# Redesigning a minibinder for a Prochlorococcus phosphopantetheine attachment site

A methionine sits on the face of a helix, with two leucines nearby and acidic residues at either end of the patch. It belongs to the target of this study, a phosphopantetheine attachment site protein from Prochlorococcus sp. MIT 1306.

Target sequence: MEVPLSSNQQTSNIDGLSIGYNDFRSWLLKYVDDVWGLPDGFDMDNGDICFEEIGLDSLEAHMMASLIEDDFNITFDPGILLEHSTLNKLASHFTK

Starting 90-residue minibinder: NIEEKIKKKIKYLIISFIILYQILKQIKKNKKDNKEVIDILFILAEELKEEAKILLKIIEKNGADEKFKRKAKRIIYAFKSLLKKIKKLQ

Computed backbone of the complex, before any changes:
């Protein structure tokens, strides 16, 4: 059974995402790489990023949240980063 | 102190983006069309995008830390994304 990769949005309209964990995590990794750069030798398959350790401040967290809300058409409270403080935890939260 | 000026401008631009984004969210929740406010948002977002492009040039001209260059590029991207959303409402 093949899942279409196209085009218009899937019909999922809840706070969860229709895409899988690996796809959403890849988006987050690209965002972090574009803004901070990933460490040399970073494990792209299983590595994690602690947002506090890379210095994500509250203003950048709000901007990131807005971009995620916009790109994925979901509701994102920036305060959620206090409980899901790493990239992998955040991706798990939104894909379950 | 050029790095402090860059940091202040980055902060200003990010705060401005957040404010405009929140206003756009409220307009989307309100089903009544507010065309005048939508047109004003477009003008403001366009001007702020241009300010971010100017900031990028200042960062490049002064050889400032690469992290500032990446932040300016991300801010430009954010305003381009916001403008696309506003244009859909016009």

Every structure and outcome here was computed, and none has been confirmed by experiment.

The binder began with two helices against the target. From helix 1, K11, I14, I15, F17 and I18 covered the target's L59, H62, M63 and S66, while Y21 and K25 reached target E69. From helix 3, K71, R74 and K85 formed salt bridges with the target's E60, D34 and D70, respectively.

All mutations were in the binder. Each mutant was built on, and compared with, the best design up to that point, called the baseline.

## Mutant 1

With Y21->H + K28->I + S81->K, the binder was predicted to hold the target more firmly. On helix 1, Y21 had hydrogen-bonded to target E69, whereas the shorter histidine bonded to S66 and D70. On helix 3, position 81 traded a hydrogen bond to target D70 for a salt bridge with D71, a natural pairing for lysine.

Position 28 made no lasting contact in either form. The three effects could not be separated, and all three mutations entered the baseline.

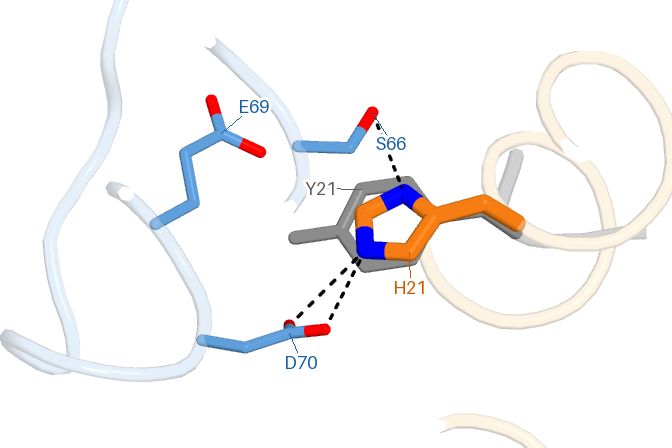
Y21->H beside target S66, E69 and D70, with the old side chain in gray, the new one in orange and target residues in blue. In every panel, a dashed line is a polar contact in that particular model; the text counts only contacts that most of the models share.

## Mutant 2

The predicted effect of I14->M was stronger binding. Isoleucine on helix 1 had rested against target L59 and M63, and methionine kept both while adding E60. Its longer, flexible chain probably followed this surface better. Nearby, binder I18 shifted from target L59 to M63. M14 was kept.

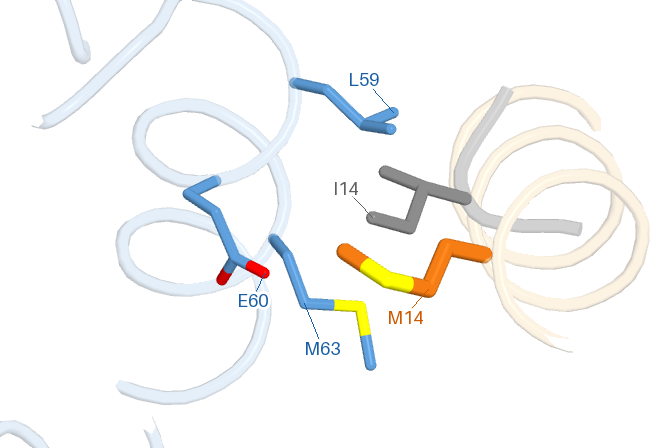
I14->M with target L59, E60 and M63.

## Mutant 3

For M14->L + H21->A + R74->G, modelled binding was far lower. Leucine retained methionine's partners, but alanine lost the hydrogen bond to target D70 and only grazed S66. Glycine on helix 3 gave up arginine's packing against target Y31 and L67 and its salt bridge with E60, and the binder settled in a shifted position.

Stripping two interface side chains is a plausible cause, and glycine also tends to destabilize helices. The baseline stood.

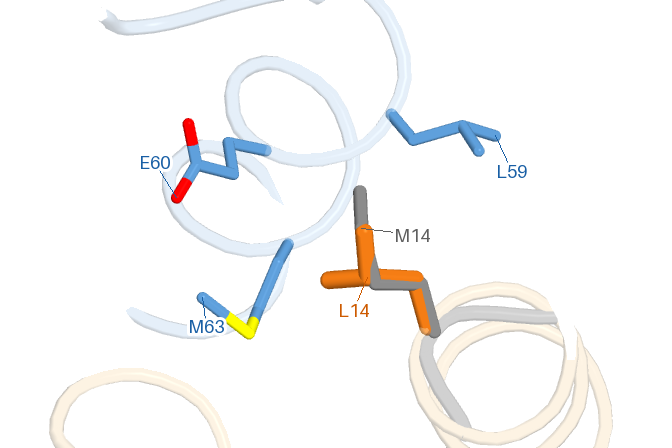
M14->L with target L59, E60 and M63, the old binder overlaid on the new pose.

## Mutant 4

Scoring R74->Y suggested about the same predicted binding. Tyrosine gave up the salt bridge with target E60, but hydrogen-bonded to Y31 and lay against Y31, V35, M63 and L67. The wider nonpolar contact may have balanced the lost charge pair, and the baseline kept R74.

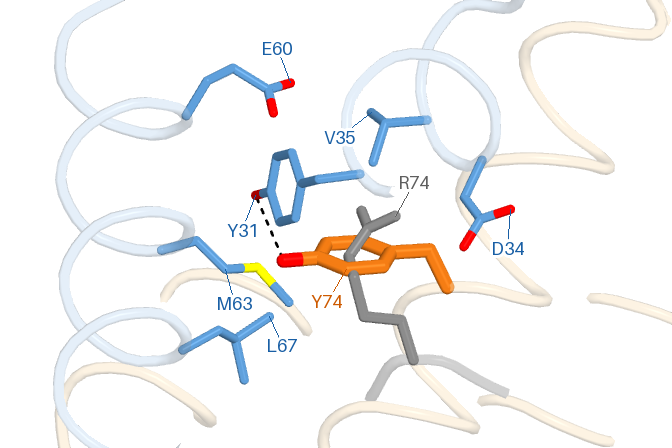
R74->Y among target Y31, D34, V35, E60, M63 and L67.

## Mutant 5

With Y77->F, the modelled binder held the target less firmly. This helix 3 mutation removed only the hydroxyl that had hydrogen-bonded to target D71, and the bare ring found no stable partner. A polar tip seemed to suit this position better than a purely nonpolar group. The mutation was dropped.

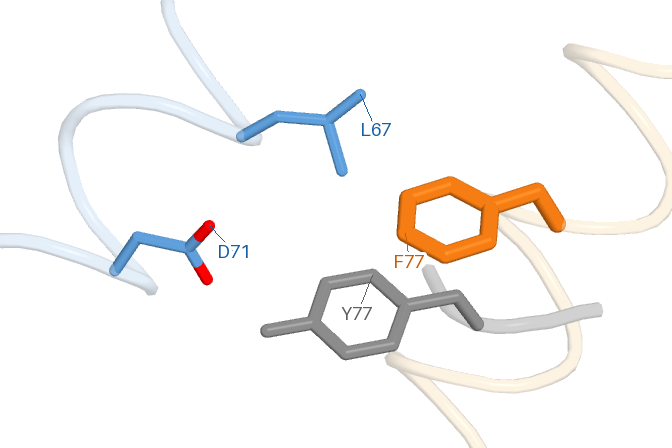
Y77->F near target L67 and D71.

## Mutant 6

The expected effect of M14->F + H21->N + K81->Y was much weaker binding. The binder could no longer be placed reliably, so there were no new contacts to interpret. A rigid ring may have fitted poorly where methionine met target L59, E60 and M63, and tyrosine could not replace lysine's salt bridge with D71. Asparagine may also have disturbed the hydrogen bond to target D70. None of the three was kept.

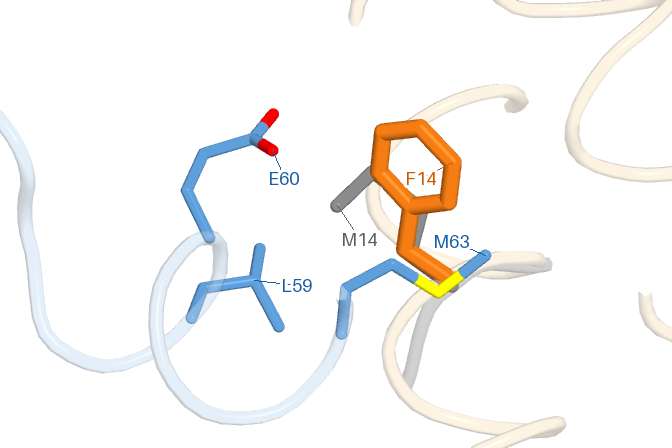
M14->F with target L59, E60 and M63, the mutant overlaid on the earlier design's pose.

## Mutant 7

For K25->F + R70->L + K85->E, computed binding was far lower, and the binder's placement was again uncertain. In the baseline, K25 and K85 had formed salt bridges with target E69 and D70, and R70 had hydrogen-bonded to the backbone of target D34. Removing three positive charges and adding a negative one probably undermined attraction to this acidic surface. The baseline was unchanged.

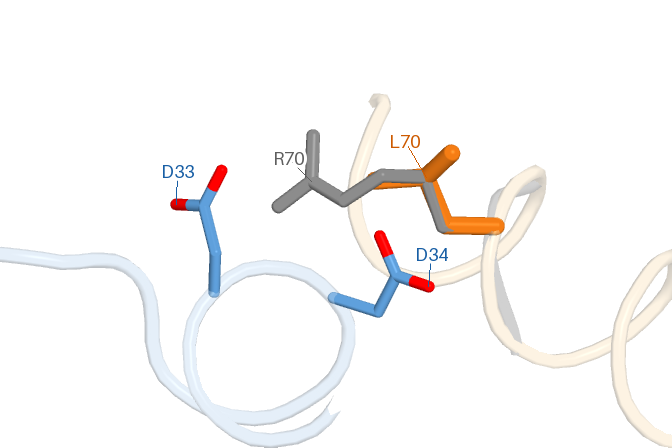
R70->L near target D33 and D34, the mutant overlaid on the earlier design's pose.

## Mutant 8

Scoring M14->R + I15->L + K85->N pointed to poorer predicted binding. Arginine formed a salt bridge with target E60 but left L59, while binder K71 lost its own bridge to E60. The new pair thus appeared merely to replace an old one.

Asparagine at position 85 gave up the salt bridge with target D70, and position 15 only brushed target L59 before and after. The set was discarded.

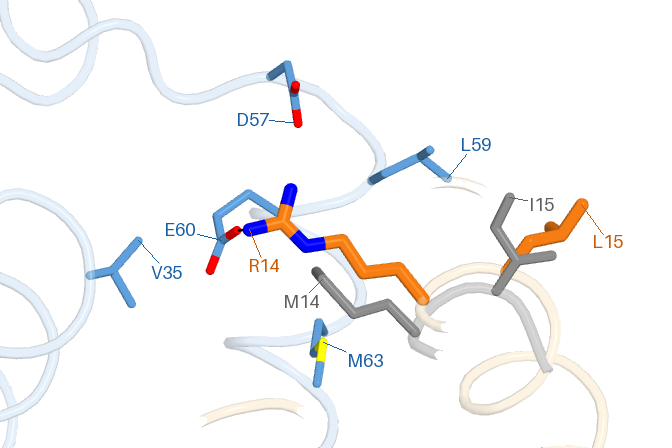
M14->R + I15->L with target V35, D57, L59, E60 and M63.

## Mutant 9

With I18->V, the binder was expected to grip the target more firmly. Isoleucine on helix 1 had touched target H62 and M63. Valine, one carbon smaller, kept only H62, while binder I15 settled against target L59. The trim may have let the helix seat better, though the contacts alone did not clearly explain the gain. V18 joined the baseline.

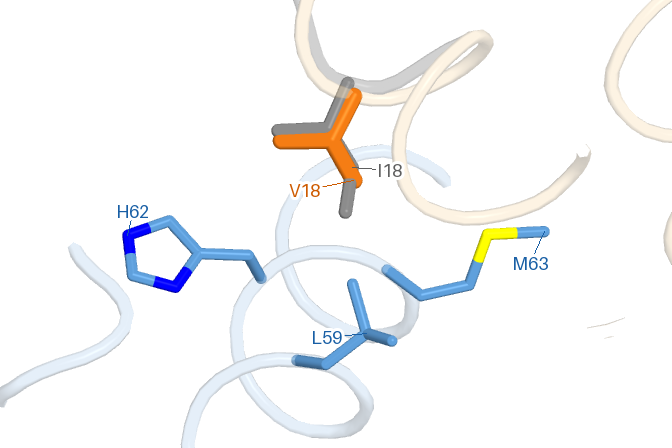
I18->V beside target L59, H62 and M63.

## Mutant 10

The computed effect of F17->R + R74->V + Y77->K was stronger binding. Phenylalanine on helix 1 had lain against target M63 and S66. Arginine, with its long stem and charged tip, kept M63 and added a salt bridge with D70. On helix 3, V74 nestled against target D34 and V35, giving up arginine's contacts with Y31 and L67 and its salt bridge, by then with D34.

K77 lost tyrosine's contacts with target L67 and D71 and sat near the like-charged target K30. The hydrogen bond to D71 was therefore dispensable in this combination, perhaps because the other mutations compensated. All three were carried forward.

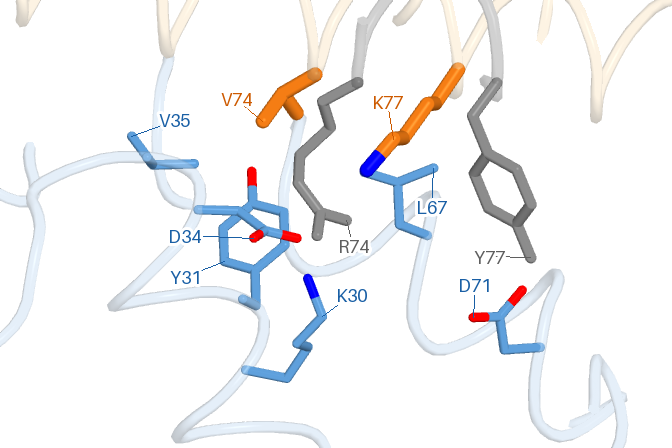
R74->V + Y77->K among target K30, Y31, D34, V35, L67 and D71.

## Mutant 11

For I6->V + K32->N + K80->E, predicted binding was essentially steady. These positions lay in helix 1, a loop and helix 3, and none engaged the target consistently before or after. That probably explains why even a charge reversal mattered little. The mutations were not adopted.

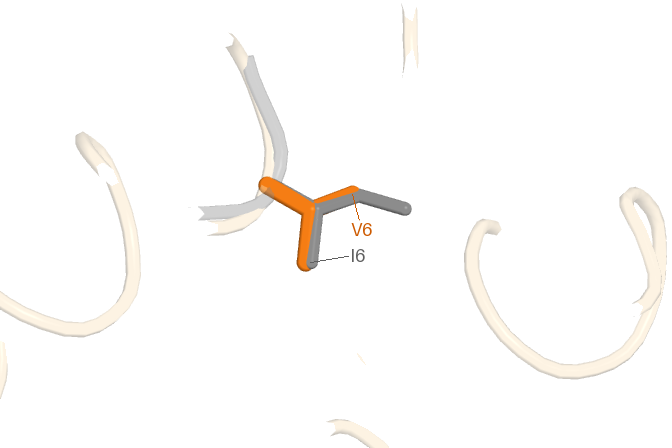
I6->V, with no target residue close enough to be drawn.

## Mutant 12

Scoring K11->V suggested little change in modelled binding. Lysine on helix 1 had only skimmed target L59, and valine made fuller contact. Although the two nonpolar side chains were well matched, extra coverage of L59 apparently added little, and K11 stayed.

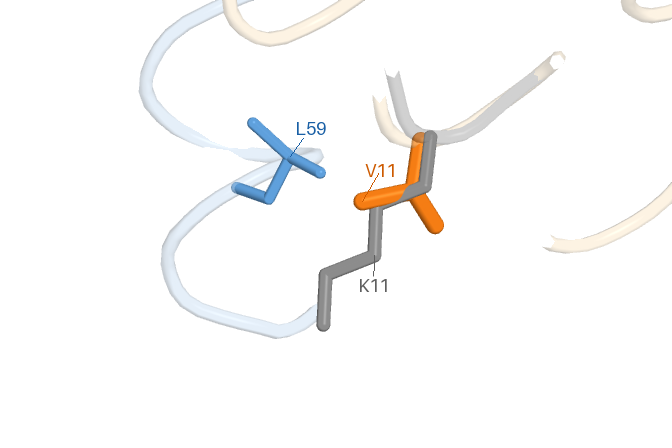
K11->V next to target L59.

## Mutant 13

With K81->H, the binder was predicted to hold on less firmly. Histidine leaned against target D70 but lost the salt bridge with D71. Shorter and mostly uncharged at neutral pH, it was probably a poor substitute for lysine beside two aspartates. The baseline retained K81.

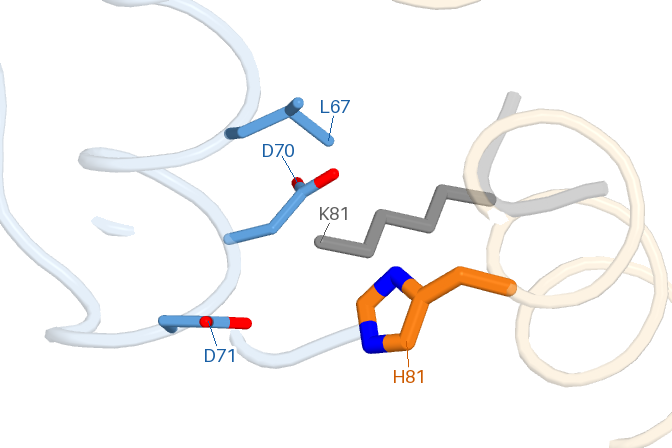
K81->H with target L67, D70 and D71.

## Mutant 14

The expected effect of R70->L on its own was weaker binding. Arginine on helix 3 had stretched along target D34, V35 and W36, whereas leucine scarcely reached the first two. Both length and positive charge may have mattered here, which could also account for part of the loss in mutant 7. R70 remained.

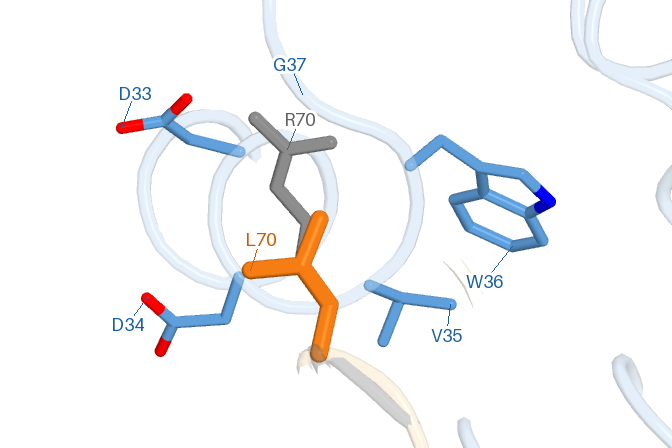
R70->L beside target D33, D34, V35, W36 and G37.

## Mutant 15

For K69->E, computed binding held about steady. Although it neighbored binder R70 on helix 3, position 69 had no persistent target contact with either charge. As in mutant 11, a positive charge outside the interface seemed expendable. The baseline stayed as it was.

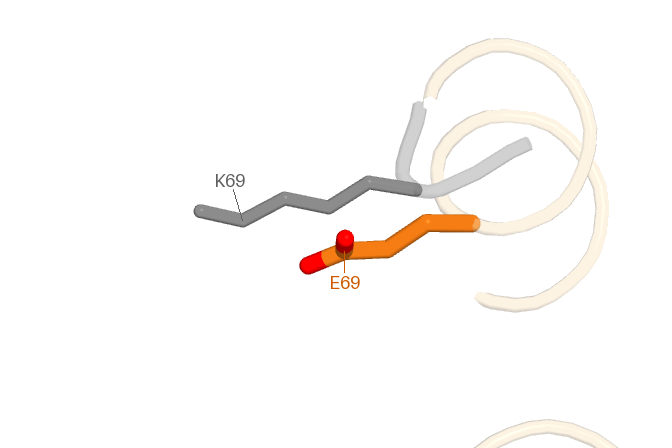
K69->E, with no target residue near enough to be shown.

## Mutant 16

Scoring I15->T indicated roughly unchanged predicted binding. Isoleucine on helix 1 had rested on target L59, and the smaller, more polar threonine hardly met it. That contact apparently contributed little, echoing the result at binder position 11. The mutation was not taken forward.

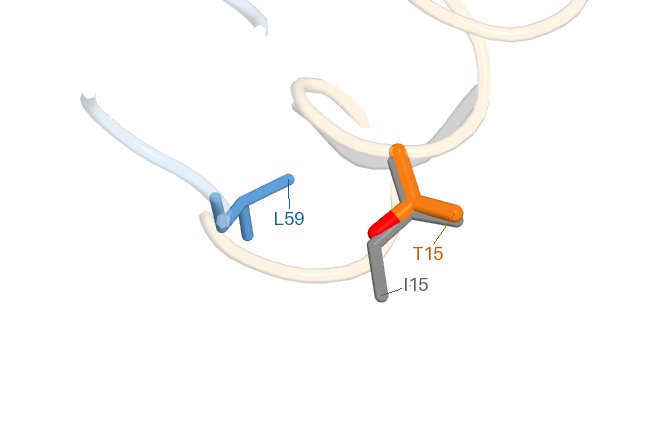
I15->T next to target L59.

## Mutant 17

With I75->Y, the modelled binder held the target less firmly. Tyrosine on helix 3 pressed against target M63, which isoleucine had only brushed, but binder R70 lost its packing with target V35 and W36. The bulky ring may have gained its contact by nudging the helix away from other partners. I75 was retained.

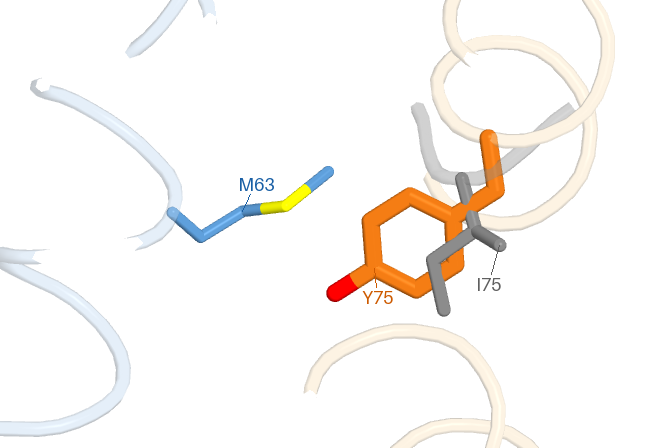
I75->Y beside target M63.

## The final design

Mutant 10 was the best design overall, with far better predicted binding than the start. It carried I14->M + F17->R + I18->V + Y21->H + K28->I + R74->V + Y77->K + S81->K.

Final sequence: NIEEKIKKKIKYLMISRVILHQILKQIIKNKKDNKEVIDILFILAEELKEEAKILLKIIEKNGADEKFKRKAKVIIKAFKKLLKKIKKLQ

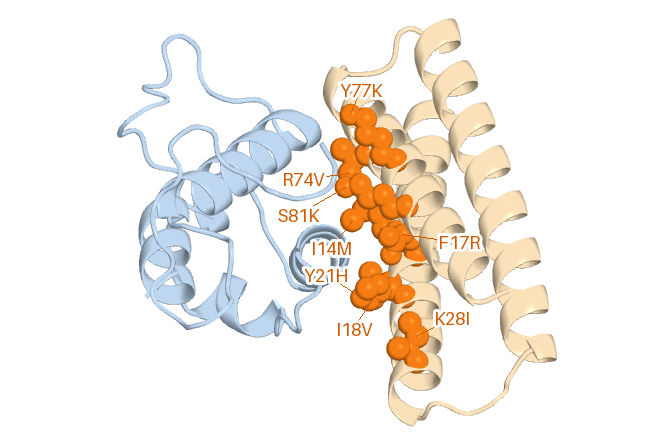
The whole final complex, with the target in pale blue, the binder in pale orange and side chains that differ from the start as orange spheres.

## What this target wants from a binder

The predictions favored moderately sized nonpolar side chains over the center of the site. In the confidently modelled final interface, binder M14 covered target L59, E60 and M63, V18 met H62 and M63, and A78 rested on L67. Methionine at 14 and valine at 18 each improved predicted binding as single mutations.

Around that center, they favored long, positive side chains facing the target's acids. Binder R17 and K85 paired with target D70, K25 with E69, K71 with E60, and K81 with D71, while R70 lay along D34, V35 and W36. Single mutations supported R70 and K81 most directly. Binder H21 added a hydrogen bond to target E69.

There was some freedom at binder positions 11 and 15, and position 74 accommodated arginine, tyrosine or, in combination, valine. The predictions argued against a bulky ring at 75, a bare phenyl ring at 77, and shorter, uncharged residues at 70 or 81. The largest predicted losses came from mutants that disturbed several polar contacts at once.